The target is the hydrogenase maturation factor HypA from the Terrabacteria group.

Target sequence: MHEYSIAARVAEIVRAASREHNRRVLSATVAVGPLSMVVPELLYEAWASVTANSELAGAELRIEHVPVRAVCLDCGHETESYTPFVECASCGSLRLKLQSGHELDVLHADLEDAPEDASGDCAAADRHRQ

Starting binder sequence: SEEERRRRREERRREAQRLFGRLMAEFRASAEDEELRDVYLEQMMAFANAFPELRERFERFLRENAAFLFPQ

This is the structural model for those sequences.
């Protein structure tokens, strides 16, 4: 399944970050465009399956939806759409050149704050903001 | 609420059906512009992937337009 392969790749990326910083992964955020051919519901299901019985168990997948960006071939107006359908906002034309919409990228991972064994919470400990 | 979520899903389905039909019409109208036809196909494919009820409609469309669908 397409979504399973994507979830596995995301898990590999965030697992590496977890081990580098010796912290648990709380969540992973992925940018997804409407033309990426990713079904969000299936990606969430694949994520749960891929992360079960691993050090990533319980980590949340978050999807950040990014738009299709297009330039109208009839009038030059730039338009954005959060669905696979886009029409020029100025003239209604469907004659468009797509600039984006296929995004499928790991944006970041949110890691658990260092526990008391780091004791450096009072020192210059790195804290993950999110 | 669950009722609101169901209503929004049904509205999205109806809109997707209408927009899919518009893309099919634009594909037919653009026989001379392969790049535009590819854009319309990509949008139709994304709709068919997201809405199972459009998958059969898209597969039928592909069969009926096979002569135009060998861009490889």

All structures and effects on binding described here are computed predictions, not measurements.

## Round 1: E26Y+Q43L+F47M

In the starting binder, the first template, E26 on helix 1 rests on target L94. On helix 2, Q43 hydrogen-bonds to the backbone of target P84, and F47 lies against target P84 and F85. Variant E26Y+Q43L+F47M is predicted to be strongly affinity-lowering and is discarded. No reliable pose emerges. Leucine cannot make the glutamine's hydrogen bond and methionine lacks the aromatic ring, but these effects cannot be separated.

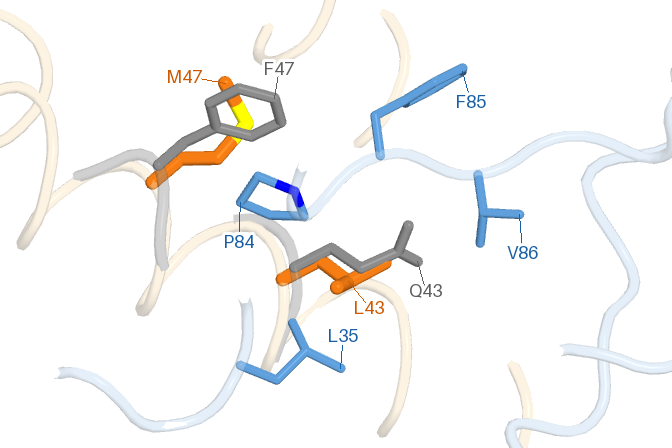
Q43L and F47M are overlaid on the template's pose near target L35, P84, F85 and V86, with old side chains gray, new ones orange and target residues blue. Only one of the repeated predictions is pictured each time, with dashes for its possible hydrogen bonds; the discussion ignores those that don't recur across predictions.

## Round 2: A16G+A50M

Neither binder A16 (helix 1) nor A50 (helix 2) touches the target consistently. Here A16G+A50M keeps predicted binding about steady, and the template stands. M50 reaches target P84 and binder A46 gains contact with target M37. Glycine's tendency to weaken helices may offset any benefit.

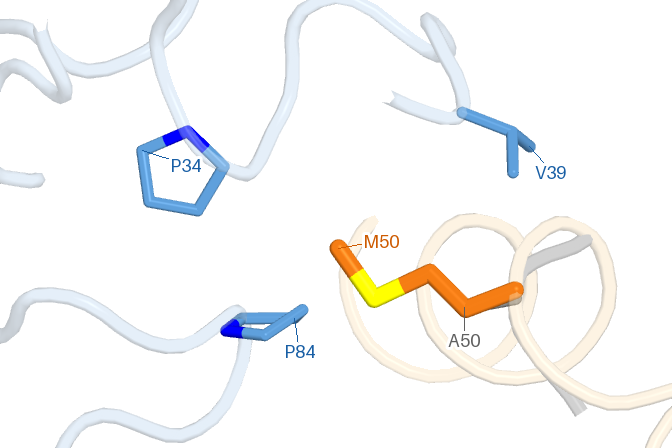
A50M is shown with target P34, V39 and P84.

## Round 3: V39A+M45A

On helix 2, binder V39 contacts the target strand residue L98, and M45 contacts target M37. V39A+M45A in the binder is expected to raise affinity, and the variant becomes the template. A39 still meets L98, which binder Q43 now also reaches, while A45 only grazes M37. Smaller, helix-favoring side chains may let the helix settle more closely.

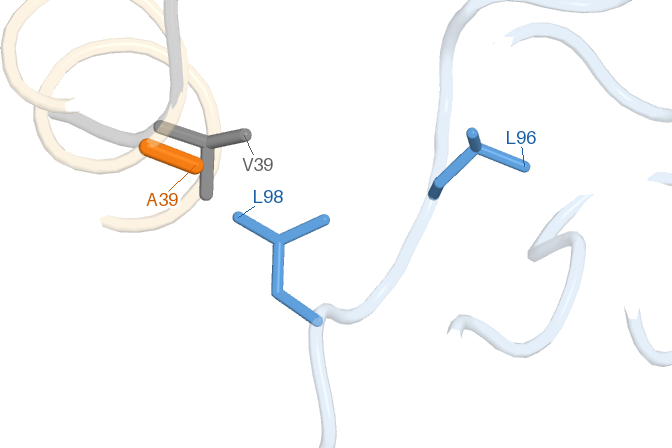
V39A is shown with target L96 and L98.

## Round 4: A45L+A50M

Binder A45 and A50 only brush target M37 and V39, respectively. Variant A45L+A50M is predicted to be affinity-enhancing and is carried forward. L45 and A46 now pack against M37, M50 covers target P84, and binder Q43 moves its hydrogen bond from the backbone of P84 to that of V86. Broader hydrophobic coverage of these target loops probably explains the gain.

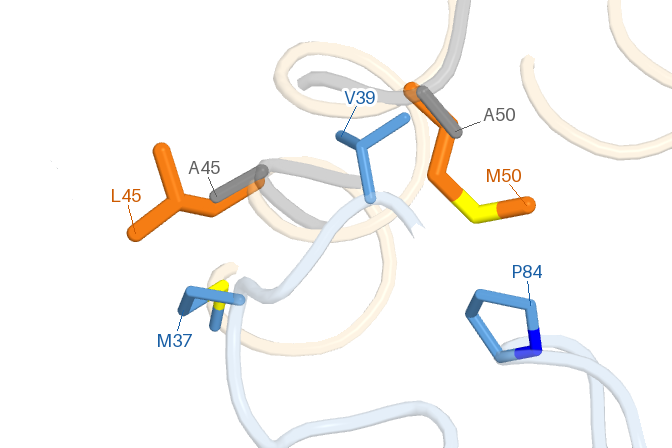
A45L and A50M are shown with target M37, V39 and P84.

## Round 5: E26S+F47I

Binder E26 contacts target L94, and F47 contacts target P84 and F85. Here E26S+F47I lowers predicted binding and is dropped. S26 scarcely reaches L94. I47 keeps both partners, but F85 trades binder R22 and L23 for A16, and binder Y40 loses its hydrogen bond to the L94 backbone. Helix 1 seems to sit differently without the ring.

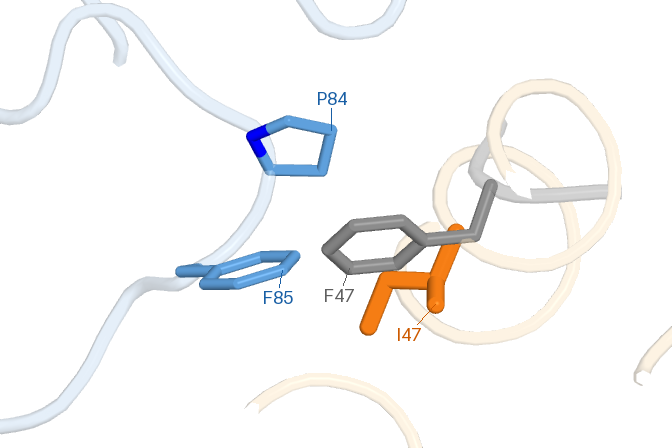
F47I is shown with target P84 and F85.

## Round 6: A39R+A46W

Binder A39 faces target L98, while A46 lies against target M37 and P84. A39R+A46W in the binder is expected to lower affinity sharply, so the template stays. R39 adds a hydrogen bond to the target L96 backbone and W46 retains both partners, but binder R22, Q43 and L45 lose their packing on F85, L98 and M37, respectively. The bulky replacements probably wedge the surfaces apart.

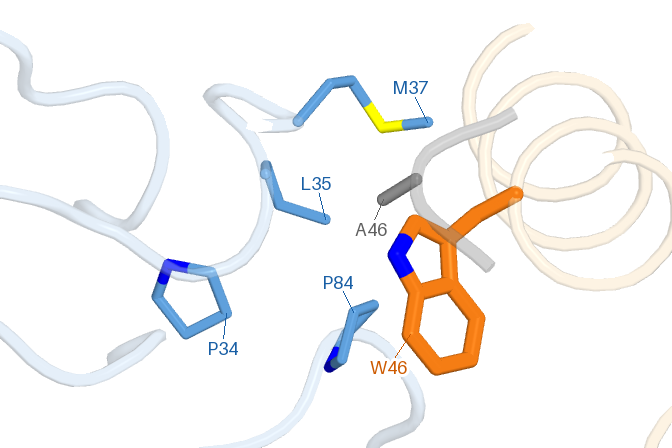
A46W is shown with target P34, L35, M37 and P84.

## Round 7: R28L+F47I

Binder R28, on helix 1, has no lasting target contact, whereas F47 rests on target P84 and F85. Variant R28L+F47I is predicted to be affinity-lowering and is set aside. Target F85 again leaves binder R22 and L23, now for R12 and A16, and the Y40 hydrogen bond disappears. Since L28 stays clear of the target, F47I is the likelier cause.

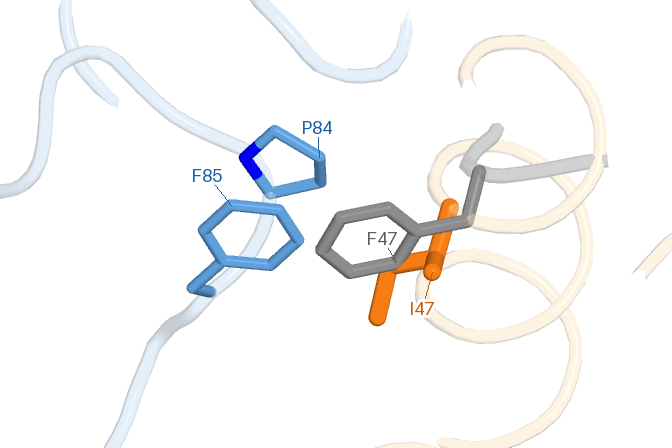
F47I is shown beside target P84 and F85.

## Round 8: A16G+S30F+L45A

Binder A16 and S30, both on helix 1, make no steady contact, while L45 covers target M37. Here A16G+S30F+L45A greatly lowers predicted binding and is not kept. F30 reaches target R95 and binder R18 pairs with target E87, but positions 45 and 46 largely release M37. Lost hydrophobic coverage may contribute, although A45 was tolerated in round 3.

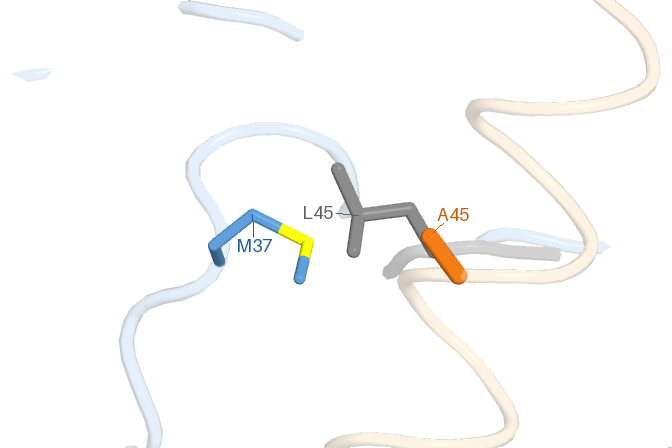
L45A is shown with target M37.

## Round 9: L36Y+E42Q+N49Q

Along helix 2, binder L36 leans on target R95, E42 hydrogen-bonds to target H102, and N49 bonds to the target M37 backbone. L36Y+E42Q+N49Q in the binder is expected to lower affinity severely, leaving the template unchanged. The complex cannot be modelled with confidence. Added bulk, lost charge or altered hydrogen-bond reach could each be responsible.

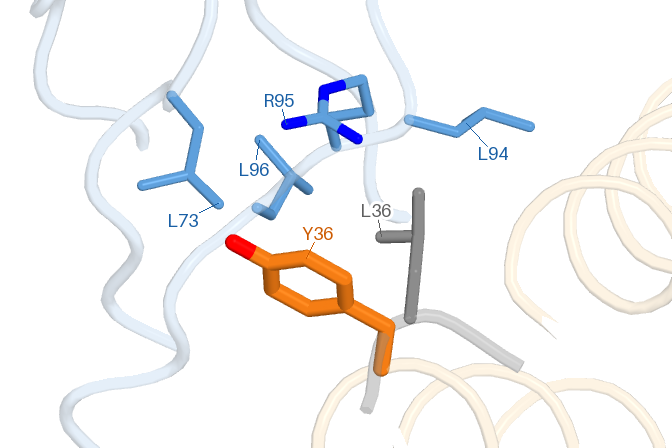
L36Y is shown with target L73, L94, R95 and L96.

## Round 10: Y40M+F47I+F68L

Binder Y40 packs against target L94 and hydrogen-bonds to its backbone, F47 meets target P84 and F85, and F68 on helix 3 has no regular contact. Variant Y40M+F47I+F68L is predicted to be affinity-lowering and is discarded. M40, lacking the hydroxyl, only skims L94, and L68 remains out of contact. With I47, binder R22 and L23 again lose F85, suggesting the same rearrangement.

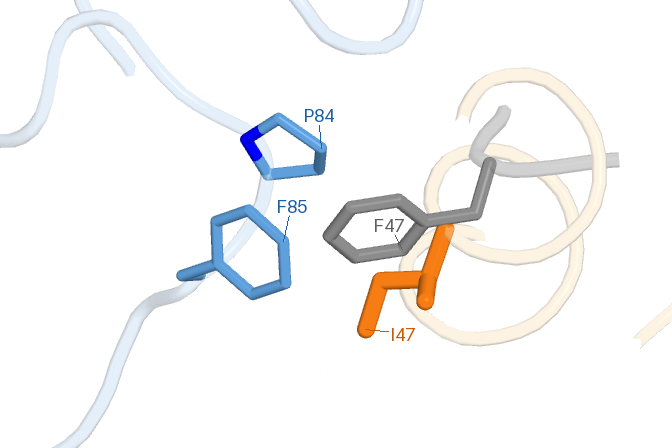
F47I is drawn with target P84 and F85.

## Round 11: R12D+S30F+F47I

Binder R12 and S30 on helix 1 lack stable contacts, while F47 sits on target P84 and F85. Here R12D+S30F+F47I lowers predicted binding, and the template holds. F30 meets target R95, and F85 shifts from binder R22 and L23 to D12, E15 and A16. This recurring shift suggests that isoleucine preserves local contact without positioning the target loop as phenylalanine does.

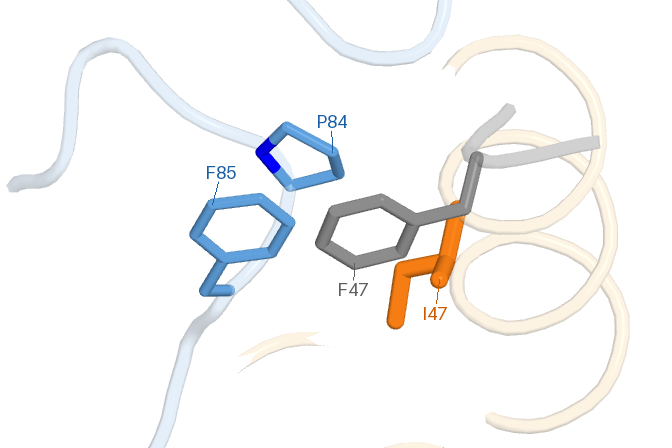
F47I appears alongside target P84 and F85.

## Round 12: E26F+L36R+Y40V

Binder E26 and Y40 both engage target L94, and L36 touches target R95. E26F+L36R+Y40V in the binder is expected to lower affinity greatly and is dropped. No dependable pose is found. Plausibly, R36 repels R95, V40 forfeits the backbone hydrogen bond, or F26 crowds L94.

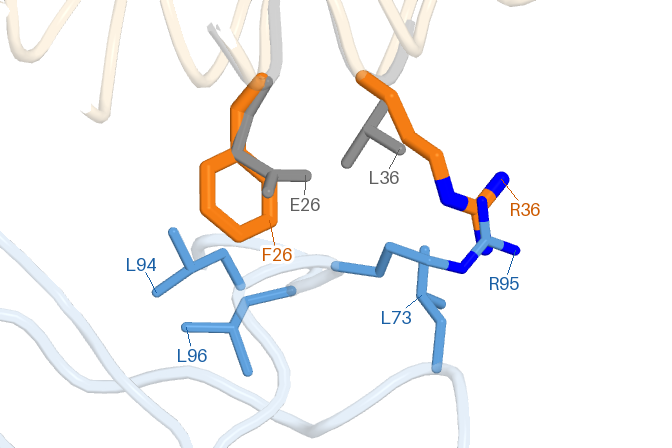
L36R and E26F are overlaid on the template's pose near target L73, L94, R95 and L96.

## Round 13: E26K+D33E

Binder E26 lies on target L94, while the loop residue D33 makes no persistent contact. Variant E26K+D33E is predicted to be affinity-lowering and is not adopted. K26 still touches L94, E33 forms a salt bridge with target R95, and binder Q43 returns its hydrogen bond to target P84. These contacts do not explain the decline.

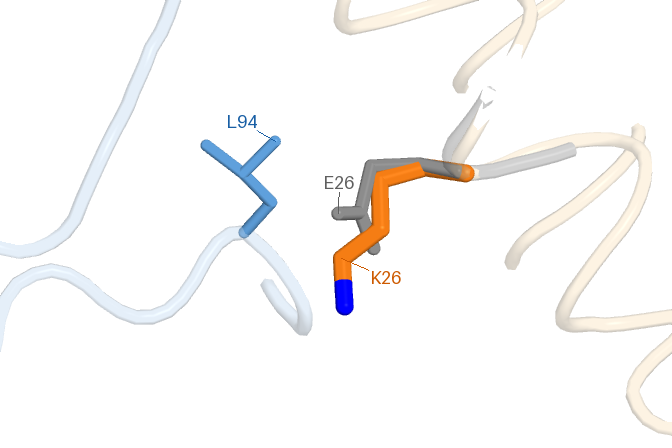
E26K is shown with target L94.

## Round 14: L19D+E26A+S30F

On helix 1, binder L19 contacts target F85, E26 contacts target L94, and S30 has no steady partner. Here L19D+E26A+S30F raises predicted binding and becomes the template. D19 and A26 keep those contacts, F30 packs against target R95, and binder Q43 bonds to the P84 backbone instead of V86. Alanine may suit nonpolar L94 better than glutamate, and aromatic rings pack well on arginine. However, S30F also appeared in two weaker variants, and no mutation can be credited alone.

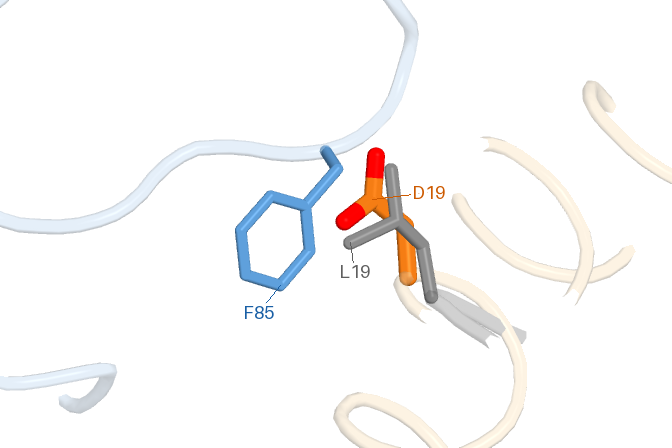
L19D is shown with target F85.

## Round 15: L23V+L36E

Binder L23 on helix 1 packs against target F85, and L36 against target R95. L23V+L36E in the binder is expected to lower affinity, so the template remains. V23 keeps F85, and E36 touches target L73 and forms a salt bridge with R95. Binder Q43, however, loses its P84 hydrogen bond and L98 contact, which the new charge pair apparently cannot offset.

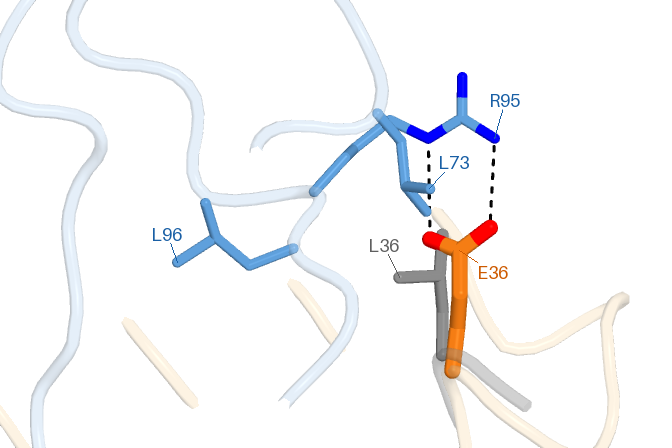
L36E is shown with target L73, R95 and L96.

## Round 16: A26I+L45Q

Binder A26 meets target L94, and L45 covers target M37. Variant A26I+L45Q is predicted to be strongly affinity-lowering and is set aside. I26 still contacts L94, but Q45 has no stable partner and the binder's pose shifts. Polar glutamine probably suits M37 poorly, and branched isoleucine may add crowding.

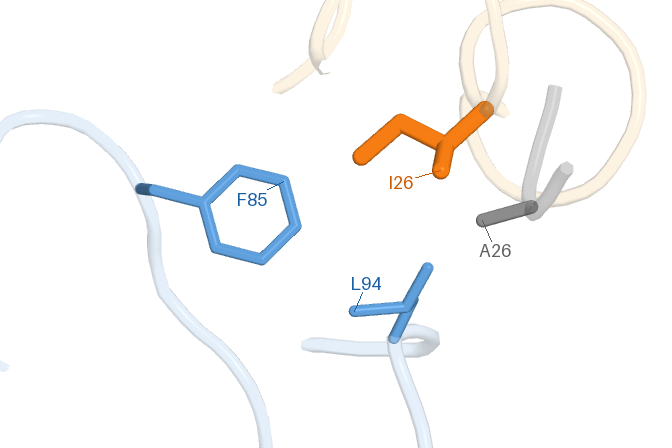
A26I is shown with target F85 and L94.

## Round 17: R22I+Y40M+N49V

Binder R22 packs on target F85 and forms a salt bridge with E87. Binder Y40 holds target L94, while N49 only grazes target M37 and V39. Here R22I+Y40M+N49V sharply lowers predicted binding and is discarded. No trustworthy pose results, perhaps because the replacements can supply neither the salt bridge nor the tyrosine's hydrogen bond.

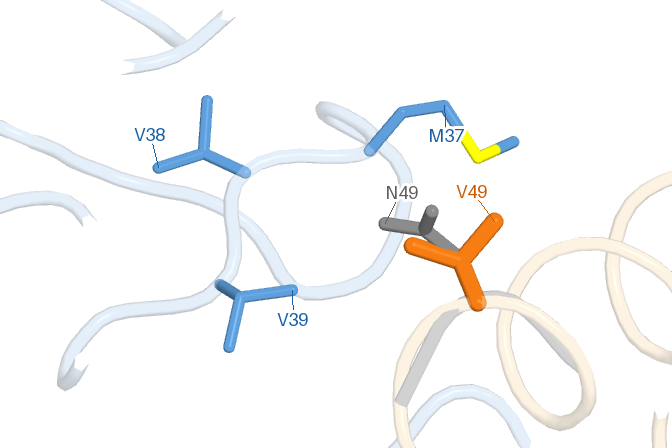
N49V is overlaid on the template's pose near target M37, V38 and V39.

## Round 18: R22I+Q43I+M50V

Binder R22 engages target F85 and E87, Q43 bonds to the target P84 backbone and touches L98, and M50 covers P84. R22I+Q43I+M50V in the binder is expected to lower affinity severely and is not kept. The pose is again unresolved. Losing two polar anchors and shortening residue 50 probably weakens the hold on this loop.

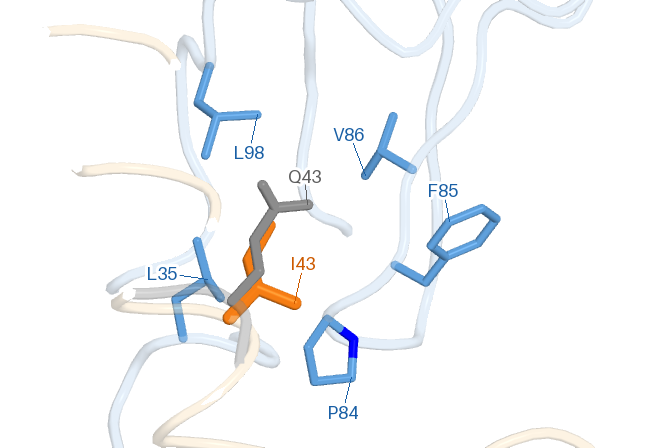
Q43I is overlaid on the template's pose near target L35, P84, F85, V86 and L98.

## What the predictions favor

The best design is the round 14 template, which differs from the start by L19D+E26A+S30F+V39A+M45L+A50M. Its interface is modelled with confidence, and its predicted binding is far better.

Final binder sequence: SEEERRRRREERRREAQRDFGRLMAAFRAFAEDEELRDAYLEQMLAFANMFPELRERFERFLRENAAFLFPQ

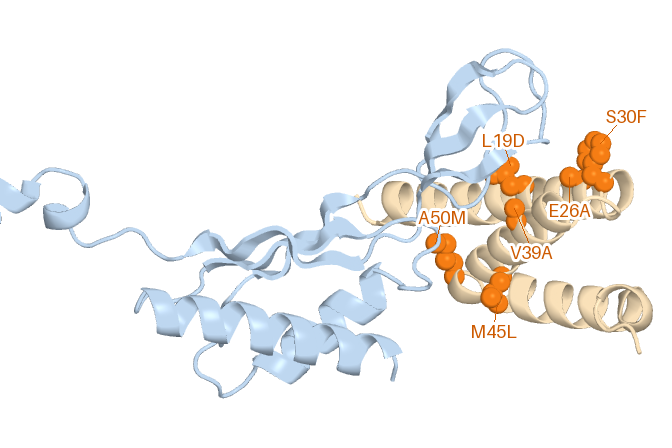
The final complex is shown with the target pale blue, the binder pale orange and side chains that differ from the start as orange spheres.

The predictions favor hydrophobic coverage of the target's loops: binder F47 on P84 and F85, L23 on F85, L45 on M37, M50 on P84, and F30 and L36 against R95. Small alanines suit binder positions 26, 39 and 46, facing target L94, L98 and the M37/P84 patch, while position 19 tolerates aspartate. The polar anchors worth keeping are binder R22 to target E87, Y40 to the L94 backbone, Q43 to the P84 backbone, and E42 to H102.

The predictions disfavor replacing these anchors, removing the ring at 47, adding bulk at 26, 39 or 46, and putting glutamine at 45. New salt bridges to target R95 bring no net predicted gain in the variants tried. Because every mutation was tested alongside others, these preferences remain inferences, best supported for F47.